Reshaping a minibinder against a Vibrionales DUF3316 protein

A phenylalanine sits at the very end of the target chain, offering a large aromatic ring for a binder to pack against. The target is a DUF3316 domain-containing protein from Vibrionales, possibly just one domain of it, and the starting design was a 90-residue minibinder that met it with two helices. Every structure and effect here was computed, with no binding measurements involved.

Target: MKLLSMMTVIATTSLFSFQAMGSGVYHRAAVESKIFKGDVVASQSQAYESGKQIWMEINGKSSYELSKILPQASEKVDVRSFEIRNGSIKVKETMNSSGEINFVPMVKVDFKYNYRPSF

Starting binder: GIPPAVLQRLHDNAMRQKDQLEQQYQQALQQAQRRQEEEDEDDEVLEERLEQARQRHLRRQRRLRRQFRREVRRARREAEGGGGSEEEED

This is the structural model for those sequences.
Amino acid sequence: MKLLSMMTVIATTSLFSFQAMGSGVYHRAAVESKIFKGDVVASQSQAYESGKQIWMEINGKSSYELSKILPQASEKVDVRSFEIRNGSIKVKETMNSSGEINFVPMVKVDFKYNYRPSF
Amino acid sequence: GIPPAVLQRLHDNAMRQKDQLEQQYQQALQQAQRRQEEEDEDDEVLEERLEQARQRHLRRQRRLRRQFRREVRRARREAEGGGGSEEEED
């Protein structure tokens, strides 16, 4: 488990916006979230285990690999600055046509990256 | 060309508007997360709201860029027609 908490991400509104000298400086930070949906499984414990595996796969990726799968709201992003901050797993219950309850892991990933303001 | 002081003023104004857009985007992200937590919304709904907020922000950034470019073109025309040395009249 990372030491950073979800409350830290939410409570700060902590995007710092400032303009640095030199065009190569990625001085602004973005903090965002992405939710990854896993496959349907037959039990709640299987869903949490599946979610844990999804988290570990994402958390083990390089910054460049993360930049390929995580959303970005800026055009001038430092692809080497992506960092996973925190994560959580929730399990969604679903009902199939035979009345059986199935489970879907939902993995919320909080992350940050740096970018350069530009037009 | 356009006087450097005029270009700097236009750039500074556009940057202020961009900062406002970024603040509004962060507020939208926080509101979506607060709603999900307070109303126990499905995480799929949260993802949709986050994606909608991101797409709106991208569109607003494009509009701001177009507006800035139009303002620069207008200022350049005024400098060329309005009484400068007409250094770039040709």

Each mutant was compared with the parent, meaning the best design so far. Substitutions are always in the binder, and the residues they contact are the target's.

The first mutant combined A14I, L46S, L50V and R65K. A14 in helix 1 had touched target F119. In helix 2, L46 lay against I35, L50 against S33, and R65 against F119 while forming a salt bridge with E75. Predicted binding was reduced. The pose shifted, and although I14 and K65 still reached F119, the salt bridge was gone and the smaller S46 and V50 found no steady partners. Those losses probably added up.

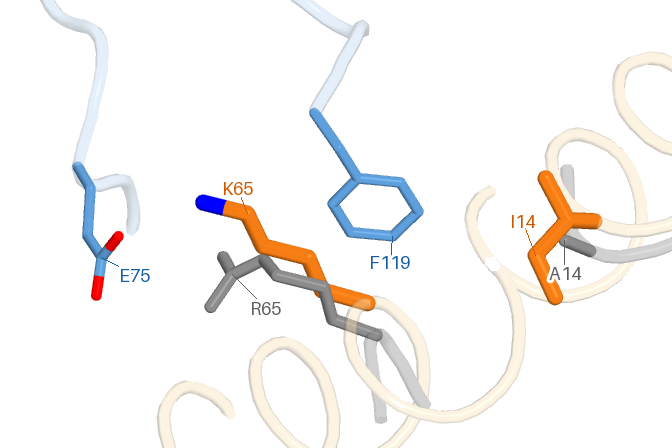
R65K and A14I near target E75 and F119, with old side chains gray, new ones orange and target residues blue. In every panel, a dashed line is a polar contact in that particular model; the discussion ignores those that don't recur across predictions.

Next came Q33N and E44D, each shortening a side chain by one carbon. Q33 had hydrogen-bonded to target S33, while E44 paired with K37 and K92 and touched M106. Predicted binding was essentially unchanged, and the parent stayed. In a shifted pose, N33 bonded to K108 and D44 kept both salt bridges, suggesting that charge mattered more there than length.

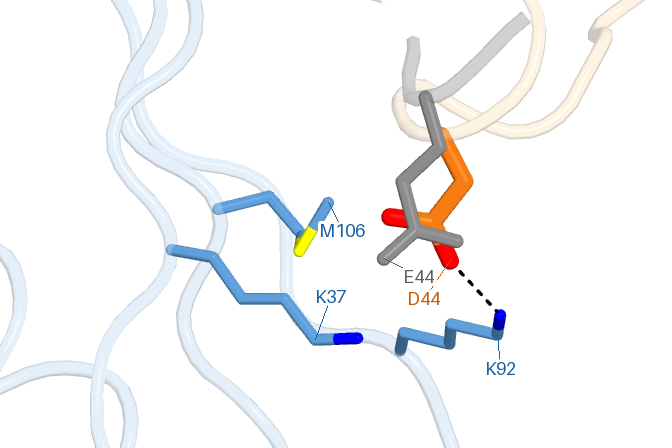
E44D beside target K37, K92 and M106.

E22L, Q33D, R54F and R65F were then tried together. E22 had engaged target R28 and Y115, Q33 had bonded to S33, R54 lay on P71 and A73, and R65 met E75 and F119. This mutant was much less likely to bind, by the model, which could not place it confidently. Nonpolar side chains at 22 and 65 cannot make the old polar bonds, a possible cause.

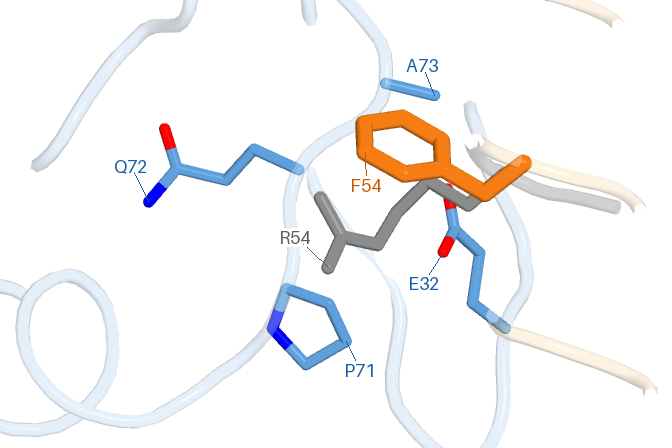
R54F overlaid on the parent's pose, near target E32, P71, Q72 and A73.

Another mutant carried Q30N, E44R, L58Q and L64A. Q30 had no regular partner, E44 paired with target K37 and K92, L58 touched A73, and L64 touched F119. A far weaker binder was expected, and no reliable pose emerged. Putting a positive arginine beside two lysines was a plausible problem, though the other substitutions may have contributed.

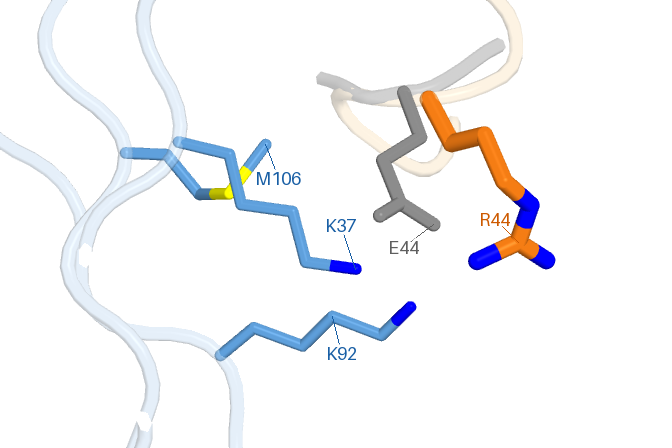
E44R overlaid on the parent's pose, near target K37, K92 and M106.

D19Q and E47I replaced two acids. D19 had formed a salt bridge with target R28. E47 had formed one with K34, and it both rested on I35 and hydrogen-bonded to its backbone. Predicted binding was sharply reduced, and the placement was uncertain. Glutamine lacks the charge for R28 and an isoleucine side chain cannot hydrogen-bond, so either could have been responsible.

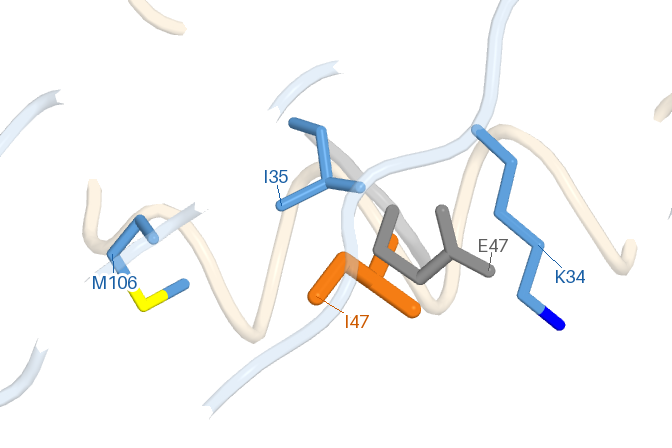
E47I beside target K34, I35 and M106.

K18H and L50Y put a ring on each helix. K18 had lain across target P117 and F119, and L50 against S33. This mutant was expected to be a stronger binder and became the parent. H18 touched P117 and Y50 stayed on S33. The pose moved, bringing binder L58 to S74 and binder R62 into a salt bridge with E75, while E22 lost R28. The rings may have seated the helices better, but neither was tested alone.

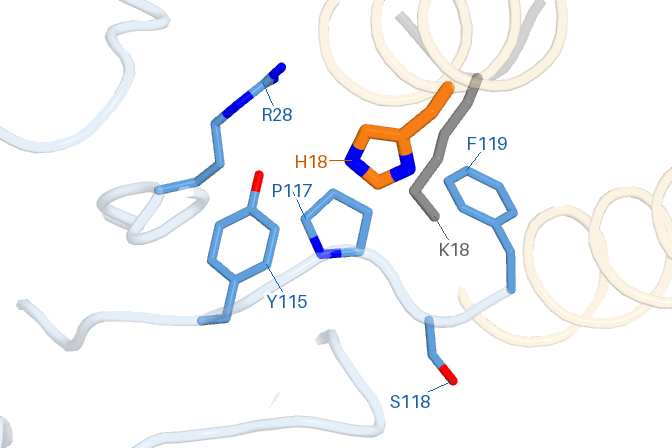
K18H among target R28, Y115, P117, S118 and F119.

L58Q and R65I followed. In the new parent, L58 covered target A73 and S74, while R65 paired with E75, hydrogen-bonded to S118 and touched F119. The model rated the mutant less likely to bind. Q58 gained a bond to the Q72 backbone, but I65 merely rested on S118. The new bond apparently did not repay the loss of the arginine's several contacts.

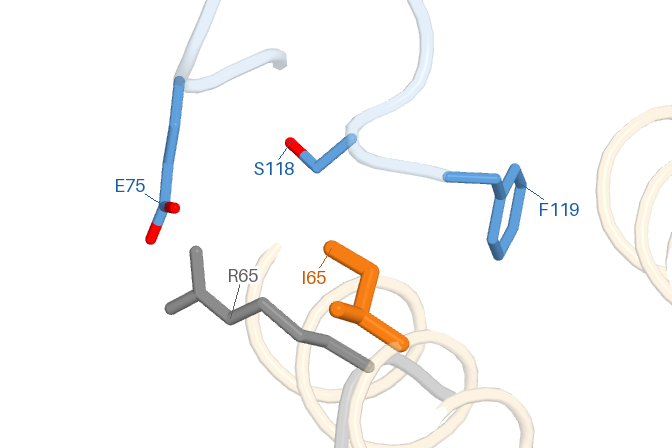
R65I near target E75, S118 and F119.

L46D, L58H, Q61Y and R65N all fell in helix 2. The old residues had met target I35, A73 and S74, the A73 backbone, and E75, S118 and F119, respectively. Predicted binding was greatly reduced. In a shifted pose Y61 made extensive contacts from S74 to F119 and H58 bonded to S74, but D46 only grazed I35 and N65 kept just F119. Binder Y25 and R54 also left A73, so local gains seem to have been outweighed.

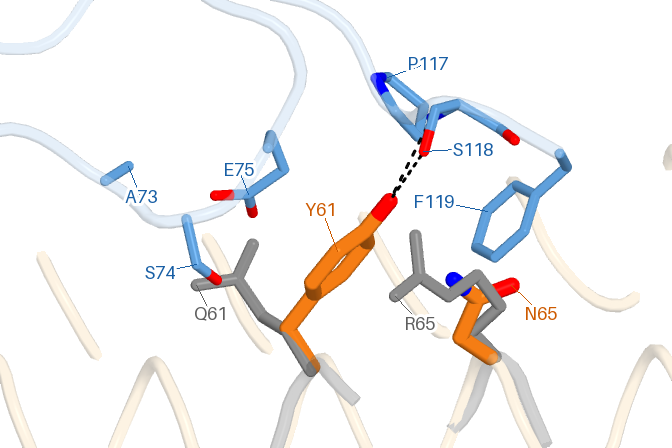
Q61Y and R65N near target A73, S74, E75 and P117 to F119.

The next mutant held M15A, Q30L, E37N and L58T. M15 had rested on target P117 and F119, and L58 on A73 and S74, while Q30 and E37 had no lasting contacts. It was expected to be a much weaker binder. A15 and T58 scarcely reached the target, and L30 and N37 added no steady contact. Shrinking two hydrophobic side chains probably left the interface underfilled.

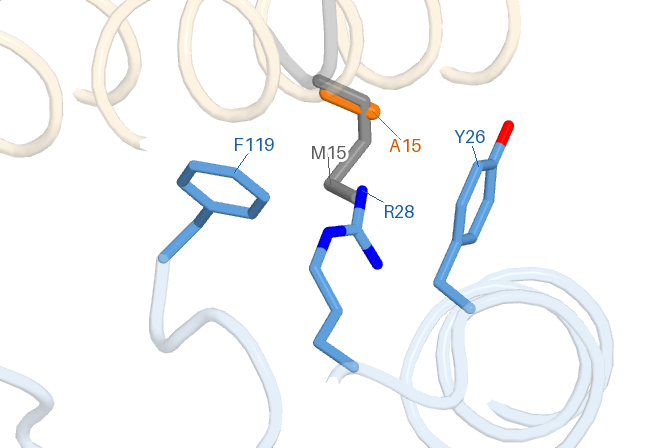
M15A near target Y26, R28 and F119, with the parent overlaid on the mutant's pose.

E47L was paired with R65K. E47 had held target K34 and the I35 backbone, and R65 had held E75, S118 and F119. Predicted binding dropped steeply. L47 touched I35 without bonding to it, and K65 kept E75 and F119 but lost S118. Each side chain gave up a hydrogen bond, which may explain the drop.

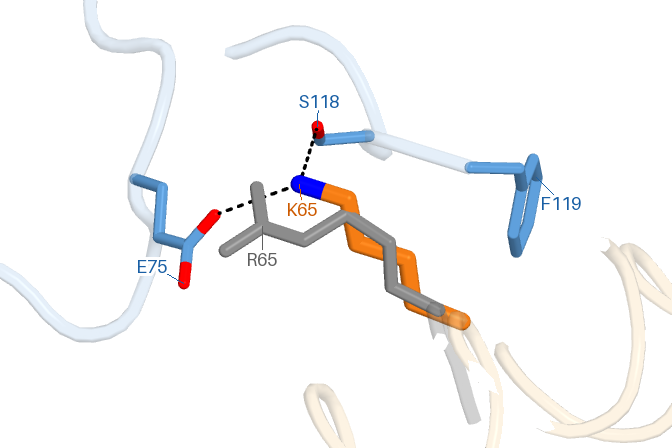
R65K beside target E75, S118 and F119.

L46W and E47P changed neighbors that had both contacted target I35, with E47 also pairing with K34. The model made binding far less likely. The pose shifted, W46 landed on T8, and P47 touched I35 without the backbone bond. Proline also tends to disrupt helices, which may have added to the cost.

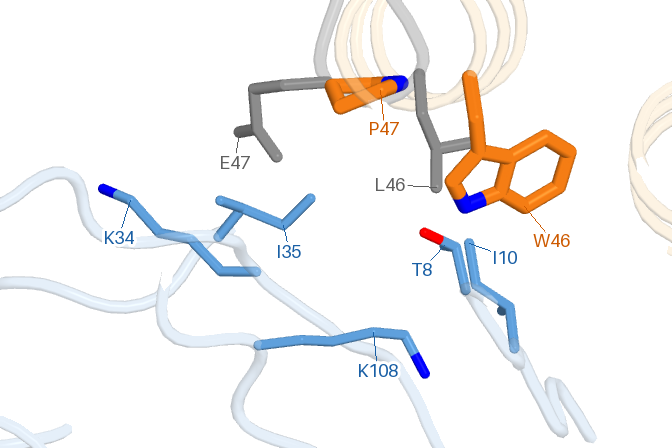
L46W and E47P near target T8, I10, K34, I35 and K108.

In helix 1, Y25I came with Q33M. Y25 had hydrogen-bonded to target E32 and lain against both E32 and A73, and Q33 now bonded to K108. A much weaker binder was predicted. Neither new residue kept a steady contact, and binder D43 and L46 slipped off I35 as the pose moved. The tyrosine's ring and hydroxyl may have helped position the whole binder.

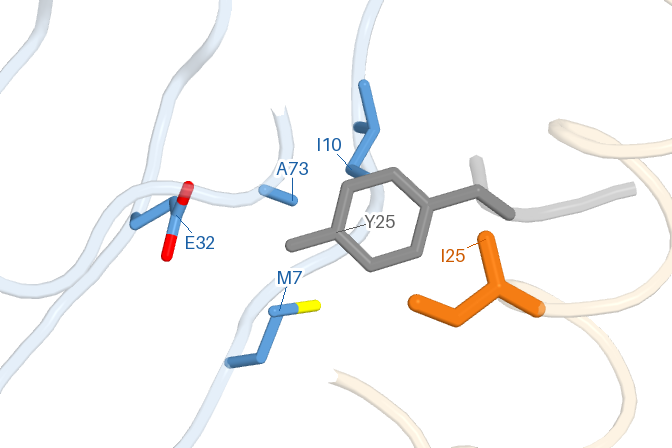
Y25I near target M7, I10, E32 and A73.

A14L, Y25N, Q36R and D43Y made up the next mutant. A14 had touched target F119, Y25 had met E32 and A73, Q36 had brushed K90, and D43 had paired with K90 while resting on I35. Predicted binding was severely reduced, with no trustworthy pose. Removing an acid and adding an arginine near K90 looked unfavorable, as did losing the ring at 25.

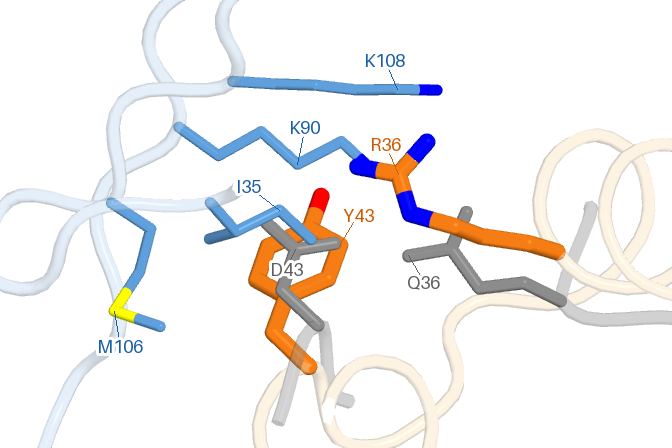
D43Y and Q36R overlaid on the parent's pose, near target I35, K90, M106 and K108.

R65Y and F68P altered two helix 2 residues that touched target F119, with R65 also bonded to E75 and S118. This mutant was less likely to bind, by the model. Y65 spread over P117, S118 and F119, and P68 still reached F119. The packing probably could not replace the polar bonds, and proline may have strained the helix.

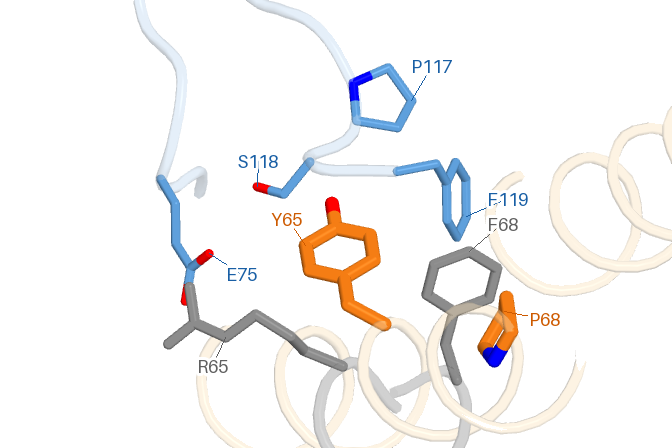
R65Y and F68P near target E75, P117, S118 and F119.

Y25V, E44D, Q61Y and R65L were then combined. Y25 had met target E32 and A73, E44 had paired with K37 and K92, Q61 had bonded to the A73 backbone, and R65 had engaged E75, S118 and F119. Expected binding was far weaker, and the model settled on no dependable pose. Since E44D had been tolerated earlier, suspicion fell on the other three.

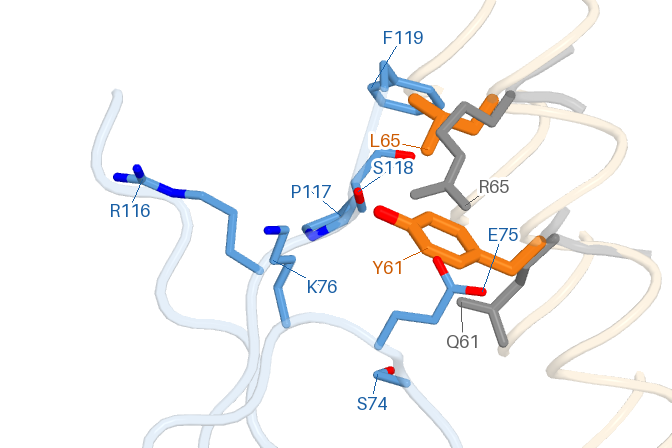
Q61Y and R65L overlaid on the parent's pose, near target S74 to K76 and R116 to F119.

Another mutant brought together E22H, E37R, D43E and E47Q. E22 had hydrogen-bonded to target Y115, E37 had no steady partner, D43 met I35 and K90, and E47 held K34 and the I35 backbone. Predicted binding was improved, making this the parent. H22 kept its bond and added packing on Y115 and A30, and binder H18 now bonded to Y115 too. The longer E43 kept its salt bridge and reached M106, while R37 stayed unengaged. Q47 gave up K34 but retained the backbone bond, suggesting that this bond mattered more than charge. No single substitution could be credited.

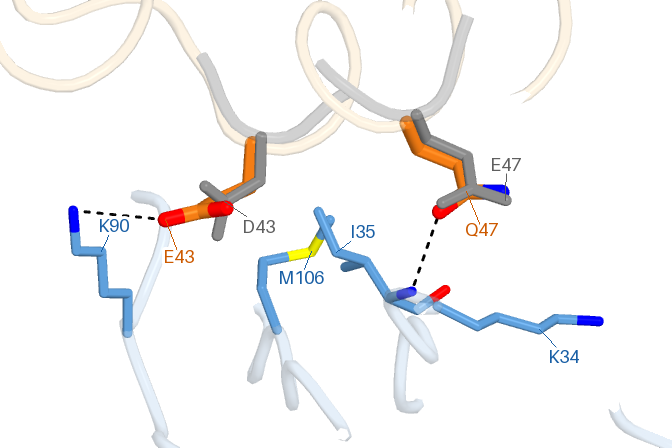
D43E and E47Q beside target K34, I35, K90 and M106.

That design was the best overall, carrying K18H, E22H, E37R, D43E, E47Q and L50Y. Its interface was modelled with confidence, and it was expected to be a far stronger binder than the start.

Final binder: GIPPAVLQRLHDNAMRQHDQLHQQYQQALQQAQRRQREEDEDEEVLQERYEQARQRHLRRQRRLRRQFRREVRRARREAEGGGGSEEEED

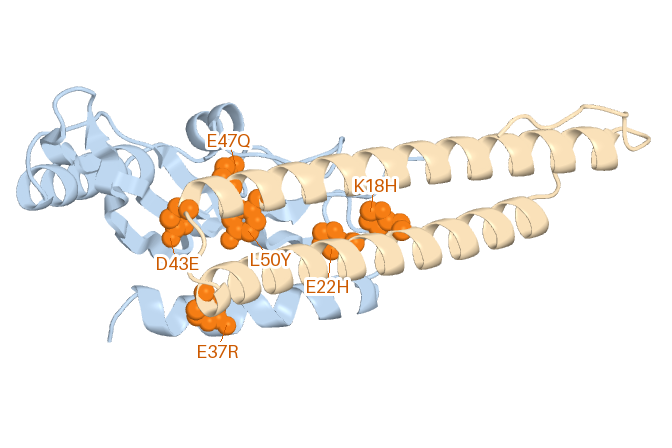
The final complex, with the target pale blue, the binder pale orange and side chains that differ from the start as orange spheres.

Although the substitutions always came in groups, the predictions favored a consistent pattern. At the target's tail, they favored nonpolar packing around P117 and F119 from binder M15, L64 and F68, histidines at 18 and 22 against Y115, an acid at 19 facing R28, and arginine at 65 reaching both E75 and F119. In the middle, they favored tyrosine at 25 for target E32 and A73, leucine at 58 on A73, and a bulky residue at 50 over S33. Along the target's strands, they favored acids at 42 to 44 facing K37, K90 and K92, leucine at 46 on I35, and a side chain at 47 able to hydrogen-bond to the I35 backbone.

The changes to avoid, by the same predictions, were replacing binder Y25 or R65, making position 47 nonpolar, shrinking the hydrophobic contacts, putting proline into helix 2, and pointing positive charge at the target's lysines.